Substitutions at the interface of a nanobody and ribosomal protein L14E/L6E/L27E

The target, ribosomal protein L14E/L6E/L27E from Lachnospiraceae: MLEIERGMVVKSLAGHDKTQLYVIISVEGEYVYLADGKCRTMDHLKKKKKKHIQLTSYVDEDIRLGGRIENSSIRKLLKSVAAKQELEIQS

The starting nanobody: QVQLVESGGGLVQAGGSLRLSCAASGSNFRPNLMGWYRQAPGKQRELVAVILSSGDPNYADSVEGRSTISSDNAKNTVYLQLSSLKPEDTAVYYCNALIQFLDGDNSARDYWGQGTQVTVSS

Structure prediction before any mutation:
């Protein structure tokens, strides 16, 4: 059974930010708290319901394991994931 | 360096109330998501309540309706008011905070308090 966990990269399914990528910083009940390192930095997390996100296959192991989280690293992570997903669509 | 200072735990009769406090101290930081978790003997640690610095709270079902989480952003402090306490609320309560440092890369880290015992007698 796949659980929604910290460090997973997700895509928004609803709202003004539909299709945006985020990384999960915290999971609390029916909600996840998200960052993109850009508009949604670690001090401005986005709160969303679990049902309004779609998991990707990408996980950042440093974030999952509870290390120091840098906004620049999140930006680089999400840029890399976006590029990889673009290639998968075109194949 | 940031420290979380907890207060407000103790022994209370069933039906009573407690207010827990958690202050983040230090310099050059900005908290955002703060809150409380608890762990009773033989059970997994569970959410009690969290709040964003915007004032947007999230409560576990087990305490909704009889708890209030609030924050004082000027003091980097969160409060948890528990009322109508029951013996099943007996646990160690832990403060947690996600703190962004105002450094060159704006790094962030989770911090945990040492925990405070809340005991509810019948």
């Amino acid at each position: 059974m796949l659980e929604i966990e910290r460090g997973m990269v997700v895509k928004s399914l609803a709202g003004h930010d539909k299709t945006q990528l985020y990384v999960i910083i915290s999971v609390e009940g029916e909600y996840v708290y998200l960052a993109d390192g850009k508009c949604r930095t670690m001090d401005h997390l986005k709160k969303k319901k679990k049902k309004h996100i779609q998991l990707t296959s990408y996980v950042d192991e440093d974030i999952r394991l509870g290390g120091r989280i840098e906004n620049s690293s999140i930006r680089k992570l999400l840029k890399s994931v976006a590029a990889k997903q673009e290639l998968e669509i075109q194949s | 360096q940031v420290q979380l200072v907890e207060s407000g735990g103790g022994l209370v009769q069933a039906g009573g109330s407690l207010r827990l406090s958690c202050a983040a101290s230090g310099s050059n930081f900005r908290p955002n998501l703060m809150g409380w978790y608890r762990q009773a003997p033989g059970k997994q640690r569970e959410l009690v309540a969290v709040i964003l610095s915007s004032g947007d709270p999230n409560y576990a079902d087990s305490v909704e309706g009889r708890s209030t989480i609030s924050s004082d952003n000027a003091k980097n402090t969160v409060y948890l008011q528990l009322s109508s306490l029951k013996p099943e609320d007996t646990a160690v309560y832990y403060c947690n905070a996600l703190i962004q440092f105002l450094d060159g890369d704006n790094s962030a880290r989770d911090y945990w308090g040492q925990g405070t015992q809340v005991t509810v007698s019948s």

The site combines a strand surface, including target Ile25, Glu28, Tyr33 and Lys47, with loops around Met42, Asp43 and Leu45 and around Arg68 to Glu70. The nanobody's CDR2 and framework meet the strands, CDR1 lies near Asp43, and CDR3 reaches both loops. Numbering is sequential along each chain, with no antibody scheme applied.

All structures are models, and the effects on binding are estimated from them without any experimental test. Each variant is compared with its parent, the best design up to that point.

The first variant changes Arg109 to Phe in CDR3, where the arginine only grazes target Arg68. This is computed to be unfavorable, and the starting design remains the parent. The ring lies against target Gly67 and Arg68, but binder Leu98 loses contact with target Leu45, which may outweigh the local gain.

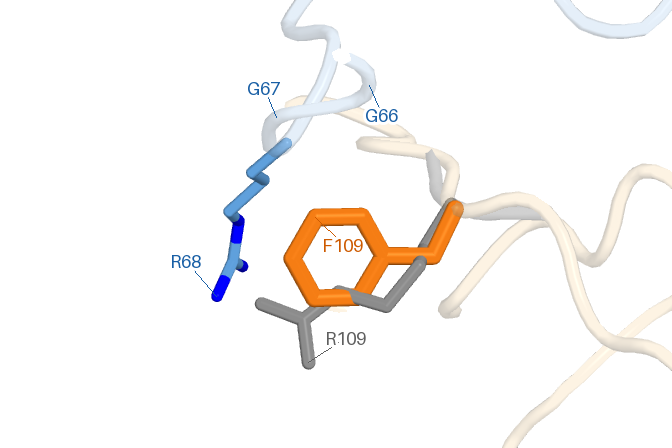
Arg109 to Phe beside target Gly66, Gly67 and Arg68, with the old side chain gray, the new one orange and target residues blue. Here and below, any dashes link polar atoms that lie close in one sampled model; the text goes by what most predictions agree on, which may be fewer bonds.

Next, Asp56 to Val in CDR2 is paired with Leu98 to Glu in CDR3. The aspartate forms a salt bridge with target Lys47, and the leucine sits against target Ile25, Met42 and Leu45. The pair is predicted to be severely damaging and is dropped. No reliable binding pose emerges. Losing an ion pair and putting a charge into a hydrophobic patch are both plausible causes, and this variant cannot separate them.

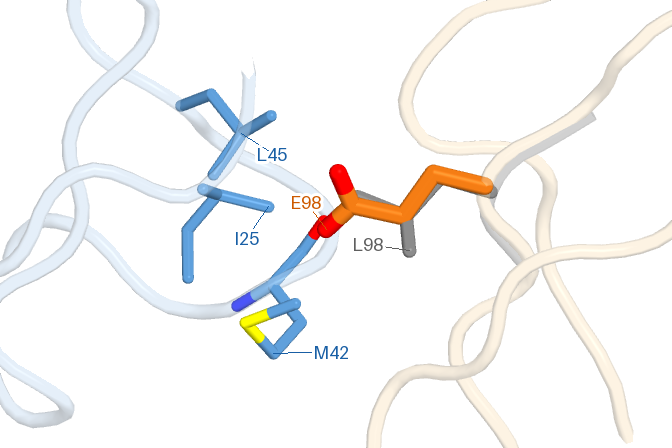
Leu98 to Glu, overlaid on the parent's pose, with target Ile25, Met42 and Leu45.

In CDR1, Asn32 to Gly removes a side chain that rests against target Asp43. The substitution is computed to be favorable and enters the parent. Glycine hardly reaches target Met42 and Asp43, while binder Gln100 gains a hydrogen bond to Asp43 and Leu98 loses target Leu45. Removing the side chain may give the target loop room to settle against CDR3.

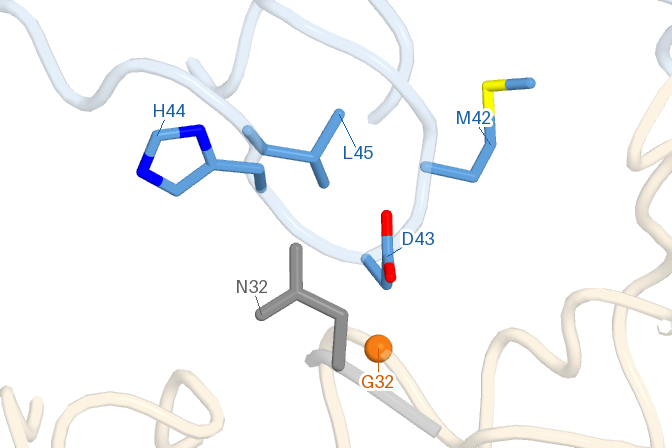
Asn32 to Gly beside target Met42, Asp43, His44 and Leu45.

Arg109 to Phe is now made alongside Gly32, in a parent whose arginine presses against target Arg68. Here it is predicted to be advantageous, and it is kept. The ring again meets target Gly67 and Arg68, replacing a pairing of like charges with an aromatic contact. Since this parent already lacks the Leu98 contact with Leu45, the substitution may no longer carry that cost. A result on one background need not hold on another.

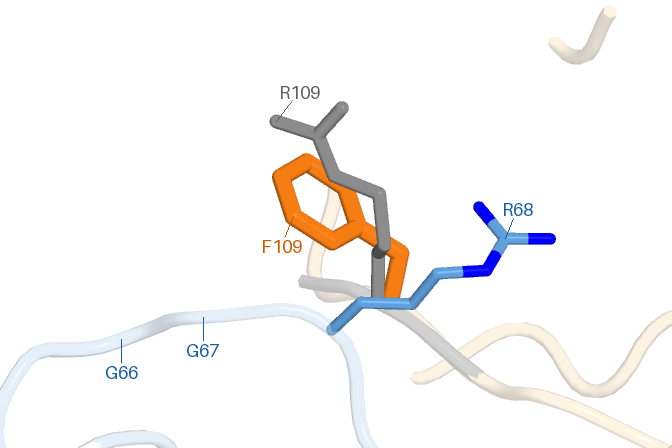
Arg109 to Phe on the Gly32 background, with target Gly66, Gly67 and Arg68.

Asn58 to Val alters a CDR2 residue that hydrogen bonds to the backbone of target Glu28 and to Tyr33, and also contacts Tyr31. The result is computed to be strongly unfavorable, so Asn58 stays. The model finds no dependable pose, probably because valine's side chain can make neither hydrogen bond.

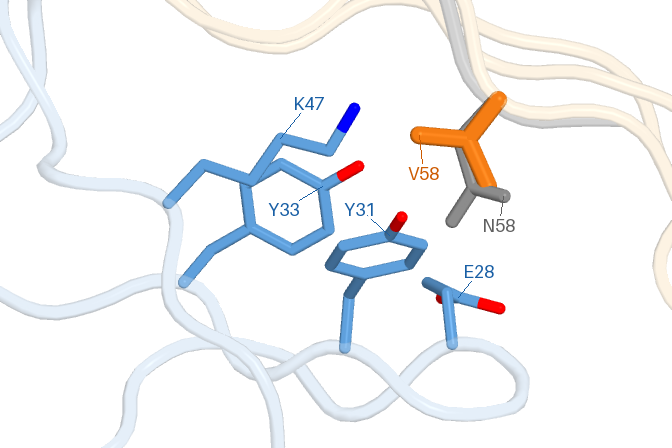
Asn58 to Val, overlaid on the parent's pose, with target Glu28, Tyr31, Tyr33 and Lys47.

Gln100 to Arg follows in CDR3. The glutamine lies against target Met42 and Asp43 and hydrogen bonds to the Met42 backbone, Asp43 and Asn71. Arginine is predicted to be highly damaging and is discarded. It keeps contact with Met42 and Asp43 and forms a salt bridge with the latter, while the bonds to Met42 and Asn71 disappear. A long, charged side chain may be hard to accommodate here, though the contacts alone do not explain so large a loss.

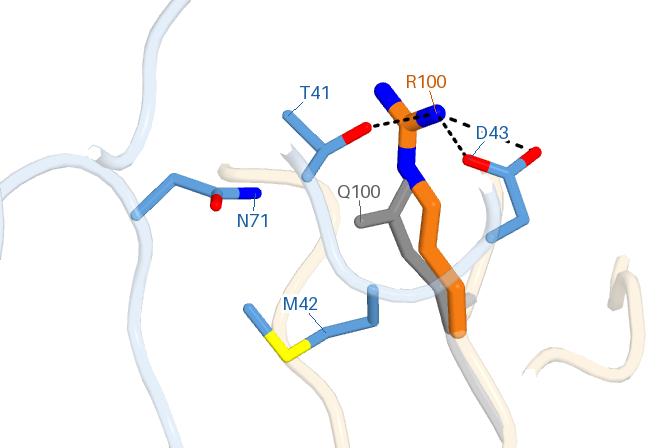
Gln100 to Arg among target Thr41, Met42, Asp43 and Asn71.

Leu52 to Ile reshapes a CDR2 side chain that leans on target Tyr33. It is computed to be unfavorable, leaving the parent unchanged. Isoleucine still touches Tyr33, and binder Gln100 even gains a hydrogen bond to the target Asp43 backbone. Branching next to the backbone may fit less well, but the contacts show no clear cause.

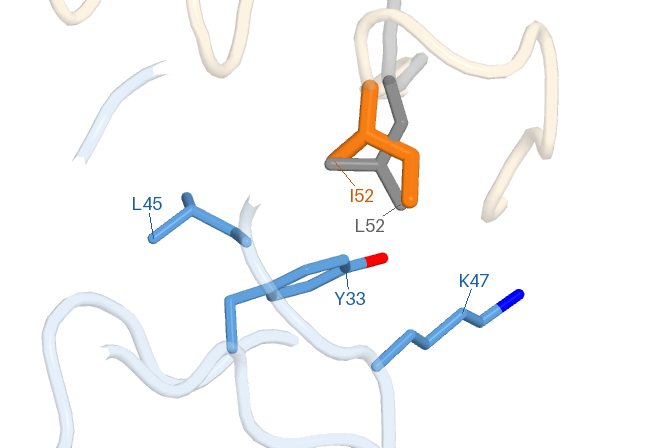
Leu52 to Ile near target Tyr33, Leu45 and Lys47.

With Asn58 to Arg, a long cation replaces the amide bonded to the target Glu28 backbone and Tyr33. This is predicted to be severely damaging and is not kept. No trustworthy pose results. Although Glu28 is acidic, the asparagine's bond is to its backbone, and arginine is probably too long to reproduce that geometry.

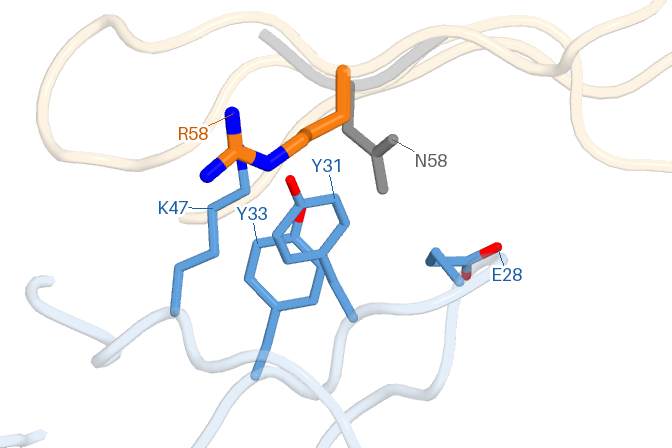
Asn58 to Arg, overlaid on the parent's pose, with target Glu28, Tyr31, Tyr33 and Lys47.

Asn58 to Gln lengthens that same hydrogen-bonding side chain by one carbon, and comes with Asp110 to Ala, which removes a CDR3 salt bridge to target Arg6. Together they are computed to be strongly unfavorable, and both are dropped. The pose is again uncertain. Neither substitution is isolated, but the valine and arginine results suggest that position 58 needs asparagine's particular reach.

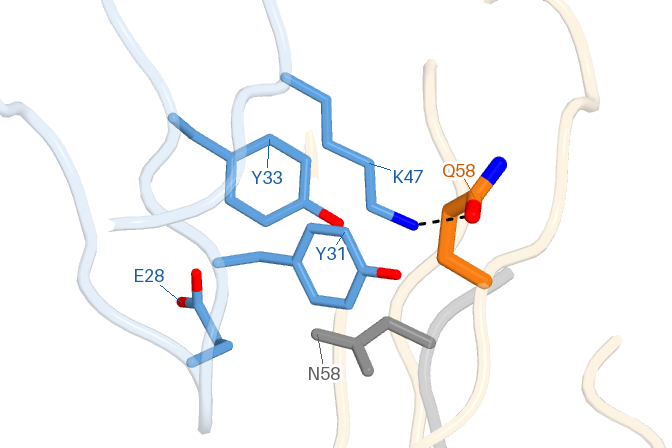
Asn58 to Gln with target Glu28, Tyr31, Tyr33 and Lys47.

Another variant combines Leu52 to Met, at the contact with target Tyr33, and Gln100 to Val, at the hydrogen bonds to target Met42, Asp43 and Asn71. The combination is predicted to be tolerated, with no clear gain, so the parent stands. Methionine reaches target Leu45 and Lys47 as well as Tyr33, valine stays against Met42 and Asp43, and binder Asp105 picks up a contact with Asn71. Either the glutamine's hydrogen bonds are dispensable or the added contacts offset their loss.

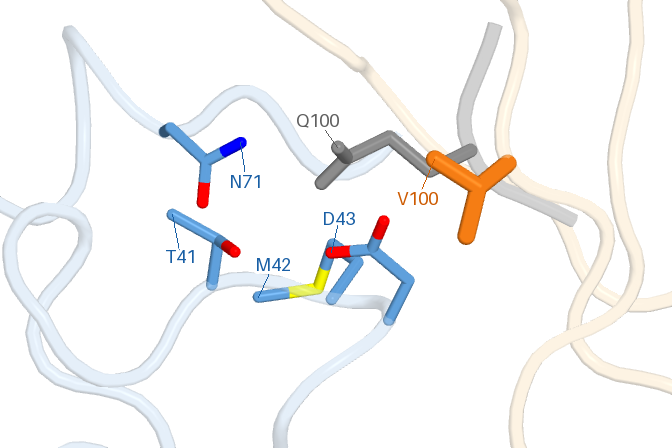
Gln100 to Val among target Thr41, Met42, Asp43 and Asn71.

Asp110 to Phe, made alone, gives up the salt bridge to target Arg6. The exchange is computed to be favorable and is carried forward. The ring settles against target Ile25 and Ile69, and binder Leu98 regains target Leu45, although Gln100 loses contact with Asp43 and Phe109 with Gly67. Covering two hydrophobic side chains is probably worth more than an ion pair that competes with water.

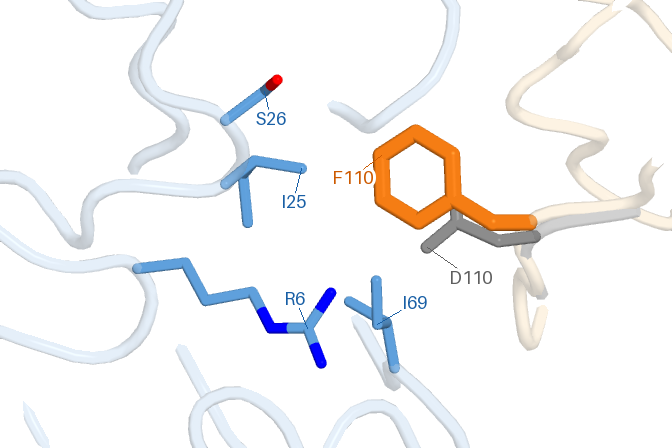
Asp110 to Phe with target Arg6, Ile25, Ser26 and Ile69.

Gln100 to Trp replaces a residue that now touches target Met42 and hydrogen bonds to its backbone and to Asn71. The change is computed to be neutral, and glutamine is retained. Tryptophan lies against Met42 and Asp43 without those bonds, and binder Phe109 recovers target Gly67. Since this bulky ring fits, the earlier penalty for arginine more likely reflects charge than size or lost hydrogen bonds.

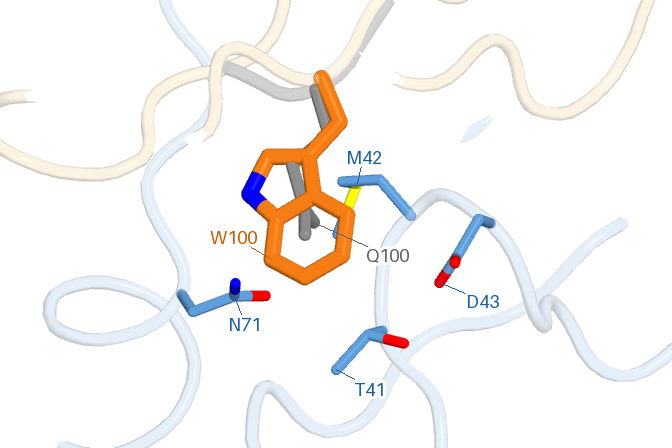
Gln100 to Trp among target Thr41, Met42, Asp43 and Asn71.

Binder Leu33 to Tyr enlarges a CDR1 residue that rests on the target's own Tyr33. It is predicted to be highly damaging, and leucine stays. The new tyrosine hydrogen bonds to target Ser26 and touches Leu45, but leaves target Tyr33. Binder Gln100 gains contacts with Asp43, and Phe110 with Arg6. These additions apparently cannot compensate, perhaps because the larger, more polar ring disturbs a close hydrophobic fit.

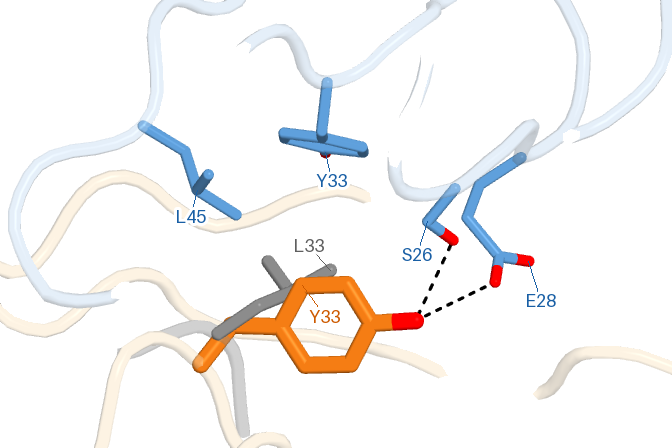
Binder Leu33 to Tyr with target Ser26, Glu28, Tyr33 and Leu45.

Phe110 to Leu puts a smaller hydrophobe in place of the ring on target Ile25 and Ile69. This is computed to be unfavorable, so phenylalanine remains. Leucine loses both isoleucines and only brushes target Arg6, while binder Gln100 regains Asp43. Hydrophobicity alone seems insufficient without the reach and breadth of the ring.

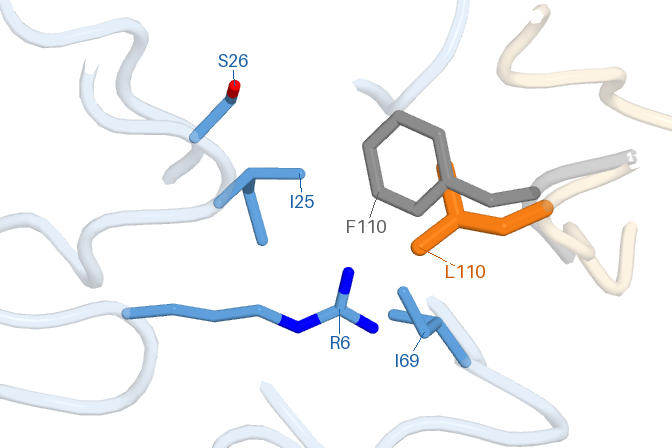
Phe110 to Leu with target Arg6, Ile25, Ser26 and Ile69.

Gly32 to Phe adds a ring where the binder scarcely meets target Met42 and Asp43. The substitution is predicted to be severely damaging and is rejected. Phenylalanine contacts both residues, and binder Leu52 and Phe109 gain target Leu45 and Gly67, respectively. However, binder Arg30, Asp56 and Leu98 lose their packing against target Asp43, Lys47 and Leu45. The ring probably acts as a wedge, consistent with glycine's advantage over asparagine.

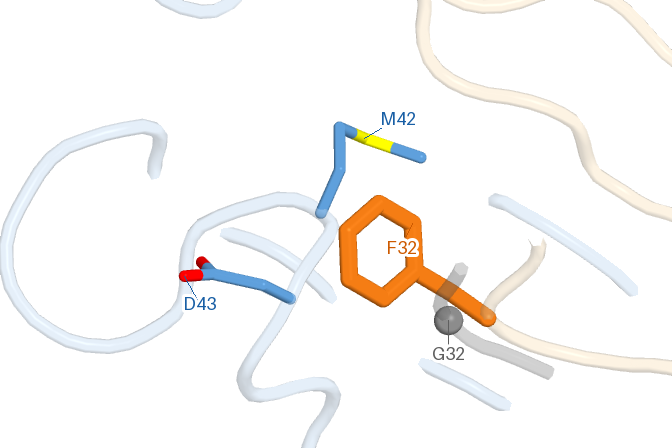
Gly32 to Phe beside target Met42 and Asp43.

Pro31 to His in CDR1 is combined with Ser53 to Arg in CDR2, both at residues that only skim target Asp43. The pair is predicted to be advantageous and becomes the parent. His31 remains marginal, Arg53 lies against Asp43, and binder Val50 loses target Tyr33. Positive charge near the aspartate could help, though Arg53 forms no modeled salt bridge, and so could a change in loop shape on removing proline. Neither substitution can be credited alone.

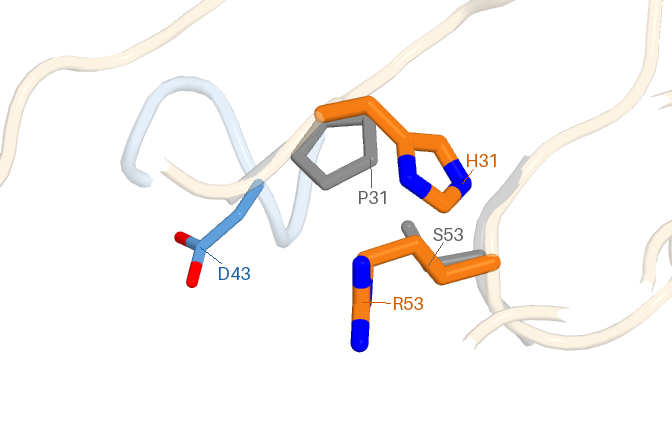
Ser53 to Arg and Pro31 to His beside target Asp43.

That variant is the best overall, carrying His31, Gly32, Arg53, Phe109 and Phe110. It is computed to be much more favorable than the start, with a confidently modeled interface.

Its sequence: QVQLVESGGGLVQAGGSLRLSCAASGSNFRHGLMGWYRQAPGKQRELVAVILRSGDPNYADSVEGRSTISSDNAKNTVYLQLSSLKPEDTAVYYCNALIQFLDGDNSAFFYWGQGTQVTVSS

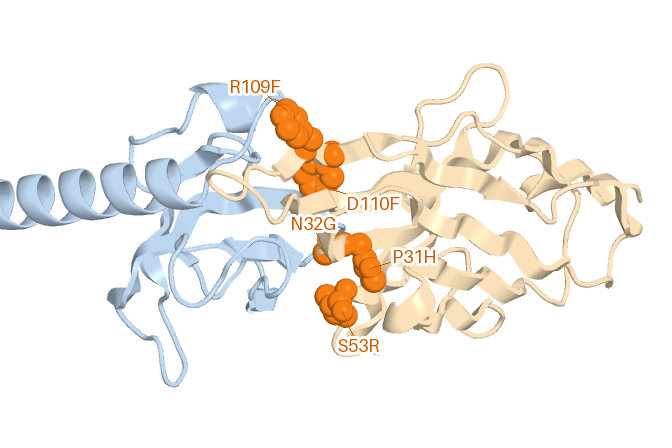
The final complex, with the target pale blue, the binder pale orange and side chains that differ from the start as orange spheres.

On the target's strands, the predictions favor Asn58 bonded to the Glu28 backbone and Tyr33, with binder Leu33 and Leu52 against that tyrosine. Binder Tyr37 bonded to target Glu28 and Asp56 paired with Lys47 persist, though neither is varied alone. In CDR3, the models favor keeping Leu98 on target Met42 and Leu45, with aromatic rings at 110 over Ile25 and Ile69 and, given Gly32, at 109 against Arg68.

Around target Asp43, the predictions favor glycine at binder position 32, the retained Arg30 salt bridge, and His31 together with Arg53, while position 100 accepts uncharged residues of quite different sizes. They argue against replacing Asn58, adding bulk at 32 or 33, using isoleucine at 52, shrinking Phe110, or placing arginine at 100, even though it gains a salt bridge.